The target is the TrpR-like protein YerC/YecD, or possibly a single domain of it. The binder is a nanobody whose site takes in a helical surface and the loop that follows it.

Target sequence: MTIDTKISHTDSDALAEALLGMESIEEVKAFLDDLCTPSELRAFAERFKVARLLDEGQLSYREISERTGASTTTVTRVARFLREMPHQGYRRVLDKMKTEKK

Starting nanobody: QVQLVESGGGLVQAGGSLRLSCAASGFTSTNYVMYWYRQAPGKEREWVAAISSRDGATRYADSVKGRFTISRDNAKNTVYLQMNSLKPEDTAVYYCNVWDLEDADDPKDYWGQGTQVTVSA

This is the structural model for those sequences.
């Protein structure tokens, strides 16, 4: 019958499945280039770099801010996602990357 | 104005149970995380538990896993912390915290005043 205005999770699932189906870095980058504005992609990459540096545990928040150009507010936000967010999205990705490097 | 009011703290013997409540008012966000933190005398505040508003996902600090349960009553805009098998080292002021993520570029952070939990041997 009718339009289901509560299907936003379905839309986000479709996006996740598209990403999961990618077979190469080249395909993922092409999709991200089409999907994102340059500023969106830069913001995503910045947050992920902050997460990687936080996980290494060698730098203070201020040092991470200086190296990445991210504000200290951004660094604190990413740290809270890394430590205290229920879904642990950053943790899962970072752990996989450590395994692949070895 | 957003206000968070904790209640349910008190004195309890080791092995006992206690349920903390956090009532939120003035809060209209649909994308947030509610947390419990605690701070023992002379120590830094530490995270205890979290629950997401979006899907109810929960997470716990290792020190309380299996003993504490965070839950939410959406109808009353209230979050609970059920604390079982309490130990003296659980003694602390417990704080409710909301991290409002409705605006991803400007998240808001709200804190309650805290409620004392004392666990005697």

Numbering runs sequentially along each chain and follows no antibody scheme. On the target, the helix presents Arg77, Arg80, Phe81, Arg83 and Glu84, and the loop continues through Met85, Pro86, His87 and Gln88. Nothing here is measured in a laboratory: the structures and the effect of every change are computed. Each mutant is made from the working design, the best so far, and compared with it.

The first mutant is W99R, in CDR3, where Trp99 lies against the target's Arg77, Arg80 and Phe81. It is predicted to be a weaker binder than the working design. No reliable bound arrangement emerges, so new contacts cannot be read. Arginine probably suffers both from losing the broad ring and from bringing positive charge to a positive patch.

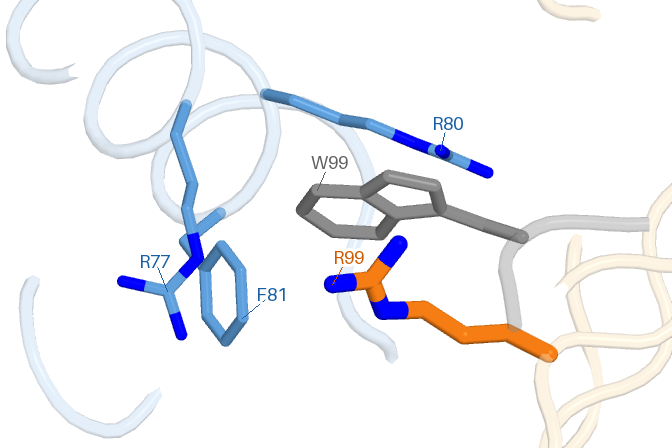
W99R beside the target's Arg77, Arg80 and Phe81, with the old side chain gray, the new one orange and target residues blue. These views use one predicted model apiece and draw its polar contacts as dashes; some don't hold up in repeat predictions, and the text doesn't count them.

R54K and W99Q come together, replacing CDR2's Arg54, which only grazes the target's His9, and the same tryptophan. Modelled binding is less strong, and the nanobody's placement is uncertain. Neither change is isolated, but glutamine is uncharged, which hints that position 99 needs more than the absence of repulsion.

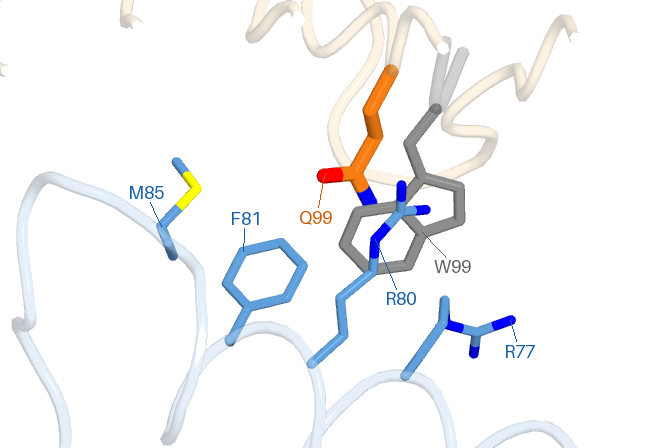
W99Q with the target's Arg77, Arg80, Phe81 and Met85.

W99L is paired with A104V, whose original alanine in CDR3 just brushes the target's Arg77. The computed hold on the target is looser, again without a trustworthy complex. Leucine is hydrophobic but may lack the flat face needed to lie along the arginines, although Val104 could share the blame.

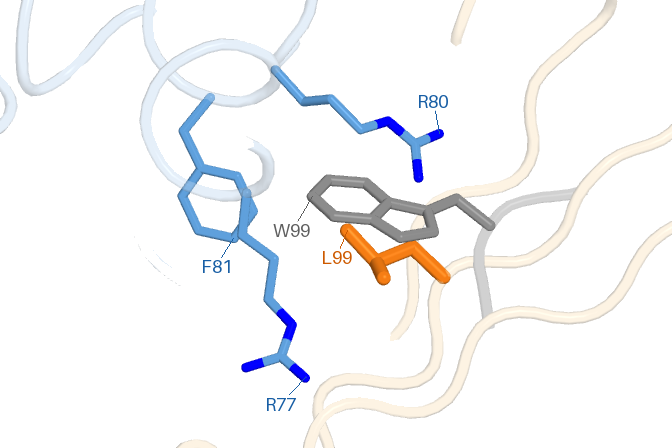
W99L with the target's Arg77, Arg80 and Phe81.

W99F puts a smaller aromatic in place of the indole that meets the target's Arg77, Arg80 and Phe81. Predicted affinity is compromised, and the binding mode is unresolved. A single ring may be too small to span these side chains.

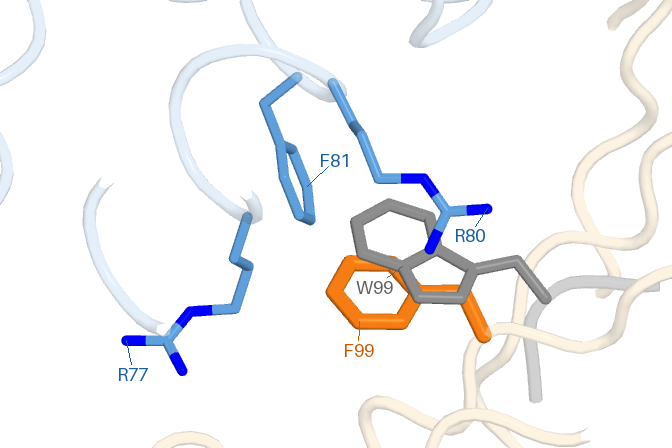
W99F with the target's Arg77, Arg80 and Phe81.

Y35P changes Tyr35 of CDR1, which rests on the target's Arg80 and Glu84. Computed affinity turns out essentially unchanged, and the working design stays as it is. Proline makes only glancing contact with those residues, suggesting that the tyrosine's packing brings little net benefit.

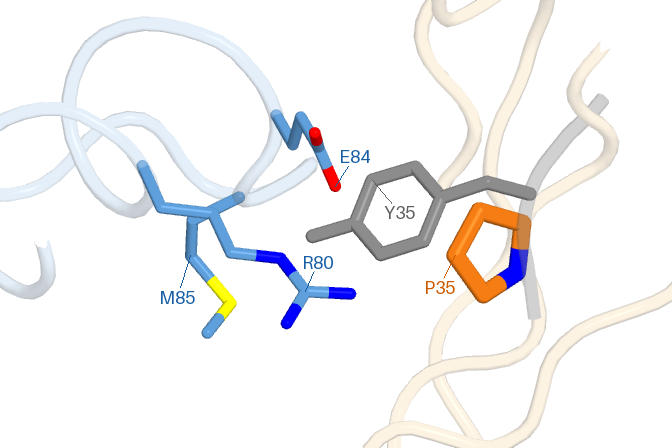
Y35P with the target's Arg80, Glu84 and Met85.

I51V shortens Ile51 in CDR2, which scarcely reaches the target's Pro86. By the model's reckoning, this mutant is about as good a binder as the working design. Valine keeps the same marginal contact, so the missing methyl group presumably does little at the interface.

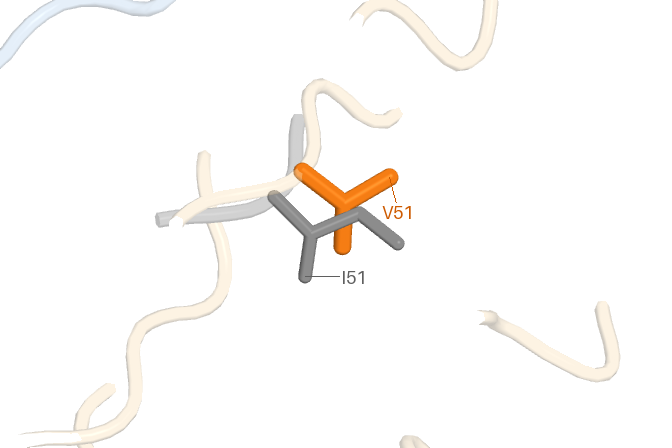
I51V, with no target residue near enough to be drawn.

T58K replaces Thr58, another CDR2 residue at the fringe of the target's Pro86. The mutant is expected to bind about as strongly as the working design. Lysine stays peripheral, and its charge apparently finds no partner.

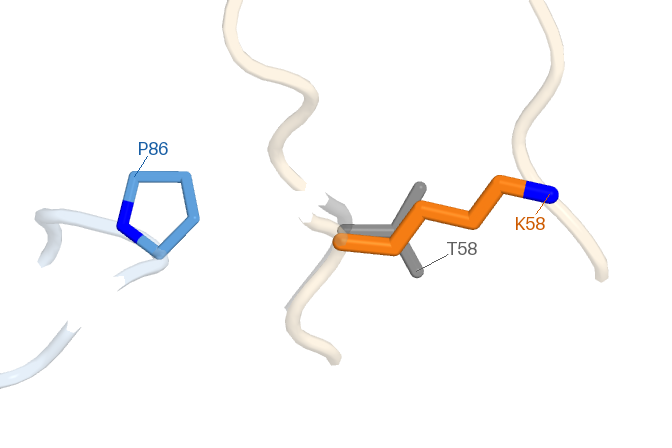
T58K with the target's Pro86.

D106N removes the charge from CDR3's Asp106, which has no lasting contact with the target. The modelled hold is neither firmer nor looser. Asparagine also stays clear of the target, which likely explains the indifference.

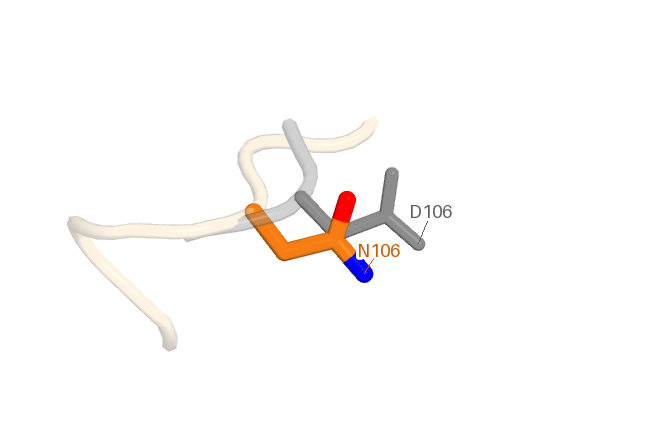
D106N, with no target residue in drawing range.

W99Y offers a phenol ring where tryptophan covers the target's Arg77, Arg80 and Phe81. Predicted affinity is compromised, and no dependable complex is found. Every replacement tried here shares that result, which points to the size and shape of the indole itself. The working design is still the starting nanobody.

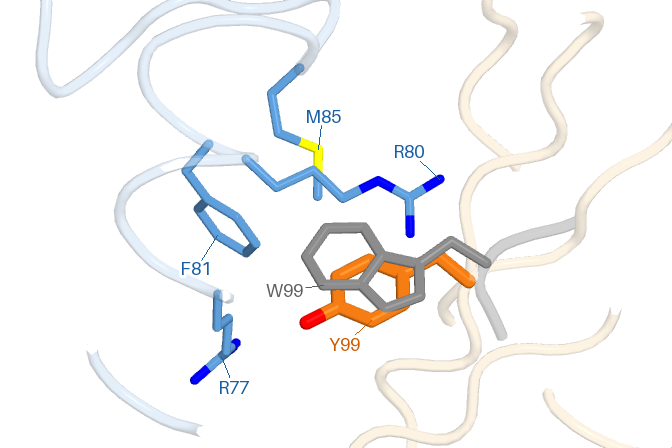
W99Y with the target's Arg77, Arg80, Phe81 and Met85.

S52H enlarges Ser52 in CDR2, which lightly touches the target's Pro86 and His87. Computed affinity comes out about the same. Histidine settles against Met85 and His87, but the added contact brings no clear gain and is not kept.

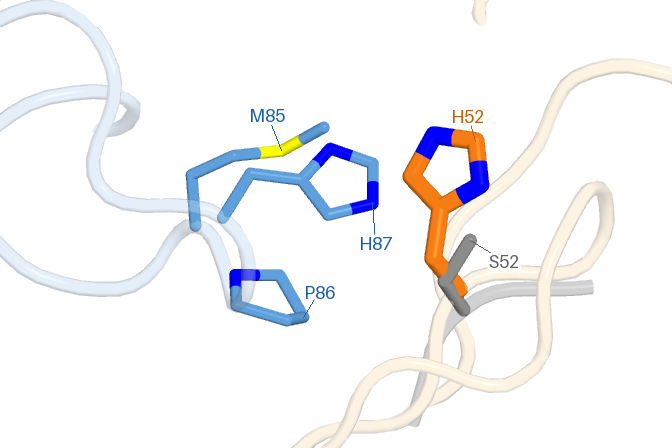
S52H with the target's Met85, Pro86 and His87.

R59L changes CDR2's Arg59, which hydrogen-bonds to the backbone of the target's Arg83 and leans on Pro86 and Gln88. The mutant is predicted to be a stronger binder and becomes the working design. Leucine gives up the hydrogen bond, keeps Pro86 and Gln88, and adds contact with Glu84. A compact nonpolar side chain probably suits the proline's surroundings better than a flexible, charged one that is costly to bury.

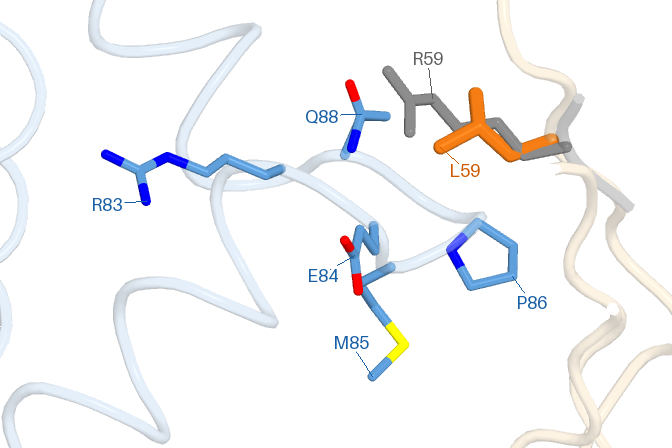
R59L with the target's Arg83, Glu84, Met85, Pro86 and Gln88.

R54I and L59R replace Arg54, now without a steady partner, and the leucine lying on the target's Glu84, Pro86 and Gln88. Modelled binding is less strong. Ile54 makes no regular contact, while Arg59 recovers its bond to the Arg83 backbone. The binder's Asp55 gains a hydrogen bond to His87, and Trp99 loses touch with Met85. Undoing R59L is the likeliest cause, despite the extra hydrogen bonding.

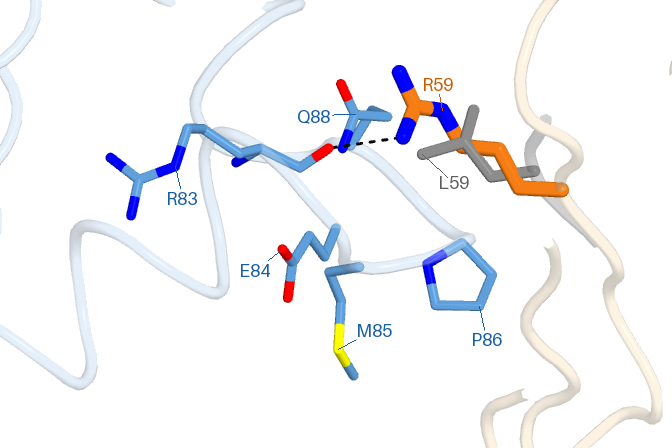
L59R with the target's Arg83, Glu84, Met85, Pro86 and Gln88.

V33Y enlarges Val33 of CDR1, which sits on the target's Met85 and Pro86. The predicted hold is looser than the working design's. Tyrosine keeps both contacts and reaches His87, so the contacts alone do not explain the loss. One possibility is crowding with the binder's nearby Tyr35.

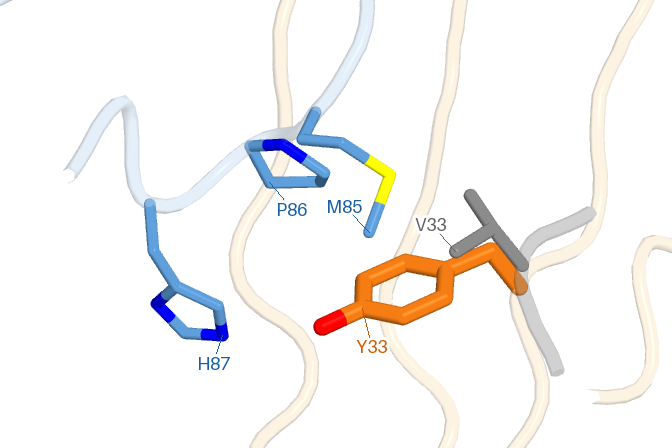
V33Y with the target's Met85, Pro86 and His87.

Y35W comes with R54H. In the working design, Tyr35 contacts the target's Arg80 and Glu84 and hydrogen-bonds to the Glu84 backbone, while Arg54 has no settled contact. Computed affinity is compromised. Trp35 keeps the tyrosine's interactions and adds Met85, His54 packs and hydrogen-bonds with the target's His9, and Asp55 bonds to His87. However, the binder's Leu101 leaves Phe81. Extra bulk at 35 may displace CDR3, though the two changes cannot be separated.

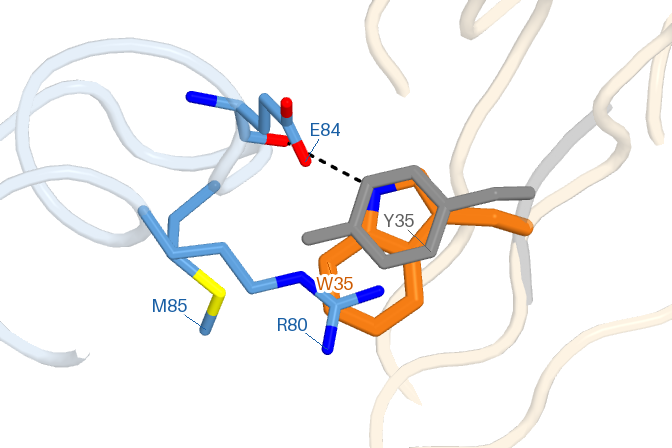
Y35W with the target's Arg80, Glu84 and Met85.

V33Y and Y35L together replace the valine on the target's Met85 and Pro86 and the tyrosine on Arg80 and Glu84. Predicted affinity turns out higher, and both changes enter the working design. Tyr33 now covers Phe81 as well as Met85 and Pro86, while Leu35 rests only on Met85. In CDR2, Asp55 and Ala57 close against His87, with Asp55 also hydrogen-bonding to it. Since V33Y alone fares worse, the smaller leucine plausibly makes room for the ring to reach Phe81. Y35L is not tested alone, so the gain belongs to the pair.

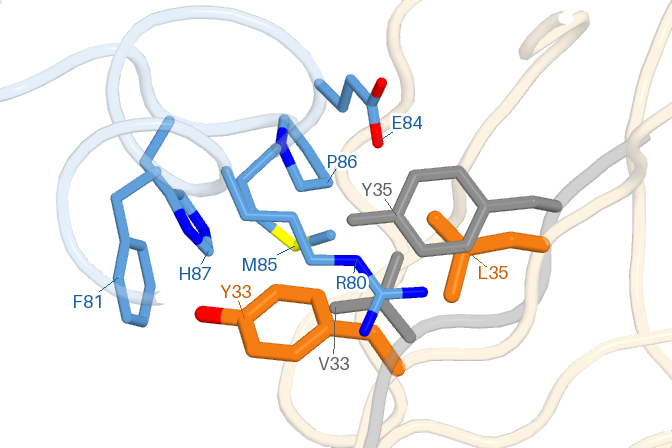
V33Y and Y35L with the target's Arg80, Phe81, Glu84, Met85, Pro86 and His87.

S52L replaces the serine that skims the target's Pro86 and His87. By the model's reckoning, this is a weaker binder. Leucine engages those residues no more closely. The binder's Ala57 gains contact with Pro86, but Tyr37 loses its packing against Glu84 and Asp55 its packing against His87. Because histidine was tolerated here in an earlier background, leucine's branched, nonpolar shape may matter more than size alone.

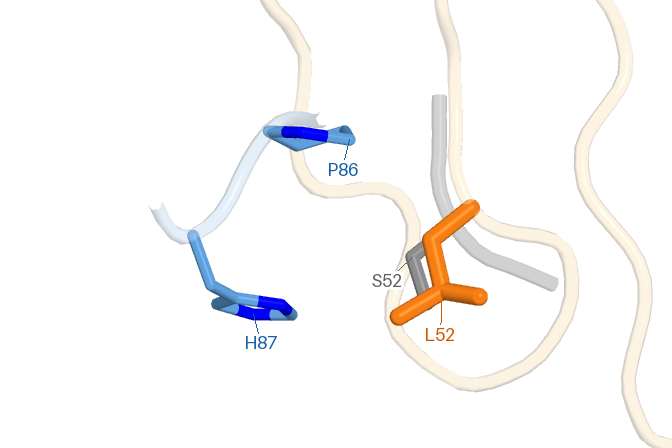
S52L with the target's Pro86 and His87.

L101P changes Leu101 in CDR3, which lies against the target's Phe81. The mutant is expected to bind more strongly and becomes the working design. Proline retains Phe81, and its backbone now hydrogen-bonds to the target's Arg77. Its ring probably restrains the loop so that the carbonyl is presented to the arginine.

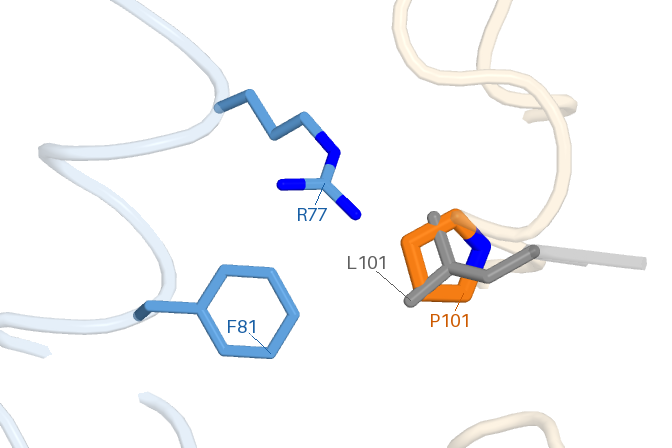
L101P with the target's Arg77 and Phe81.

Y33S and I51T replace the tyrosine spanning the target's Phe81, Met85 and Pro86 and the isoleucine at the edge of Pro86. The computed hold is looser, and neither change is kept. Ser33 touches only Met85, while Thr51 remains marginal. Loss of the ring's coverage is the likelier cause, although a polar residue at 51 could also unsettle the nanobody.

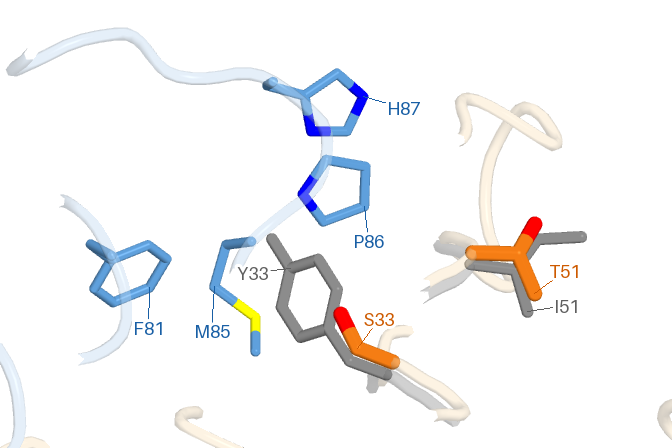
Y33S and I51T with the target's Phe81, Met85, Pro86 and His87.

The best design overall carries V33Y, Y35L, R59L and L101P. It is predicted to bind far better than the starting nanobody, and its interface is modelled with confidence.

Final nanobody: QVQLVESGGGLVQAGGSLRLSCAASGFTSTNYYMLWYRQAPGKEREWVAAISSRDGATLYADSVKGRFTISRDNAKNTVYLQMNSLKPEDTAVYYCNVWDPEDADDPKDYWGQGTQVTVSA

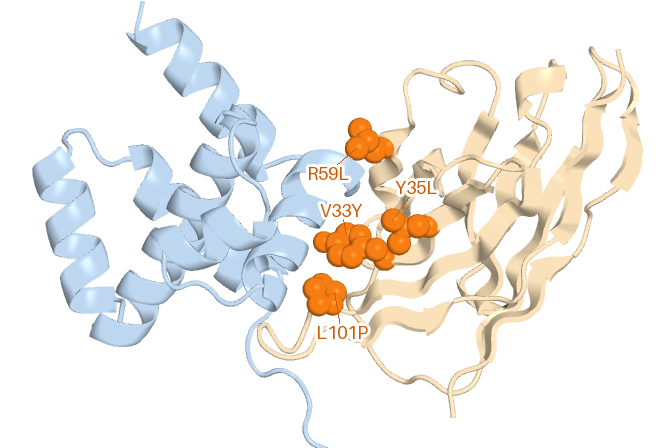
The whole final complex, with the target pale blue, the binder pale orange and side chains that differ from the start as orange spheres.

Against the target's Arg77, Arg80 and Phe81, the predictions favor tryptophan at binder position 99, with proline at 101 touching Phe81 and offering its backbone to Arg77. Over Phe81, Met85 and Pro86, they favor tyrosine at 33 when paired with leucine at 35. Along the stretch from Glu84 to Gln88, they prefer leucine to arginine at 59.

Polar contacts surround this packing in the final model. The binder's Tyr37 and Asn97 hydrogen-bond to Arg80, and Asp109 forms a salt bridge with it. Tyr37 and Trp47 engage Glu84, while Arg54 and Asp55 bond to His87. Of these binder positions only 54 is varied, so the value of the others is inferred from structure alone.

The predictions argue against replacing Trp99, putting tyrosine at both 33 and 35, or placing leucine at 52, and probably against tryptophan at 35 or serine at 33. The single changes at peripheral positions 51, 58 and 106 make little difference. Overall, the predictions favor close aromatic and nonpolar fit over Phe81, Met85 and Pro86, with neighboring side chains sized to leave each other room.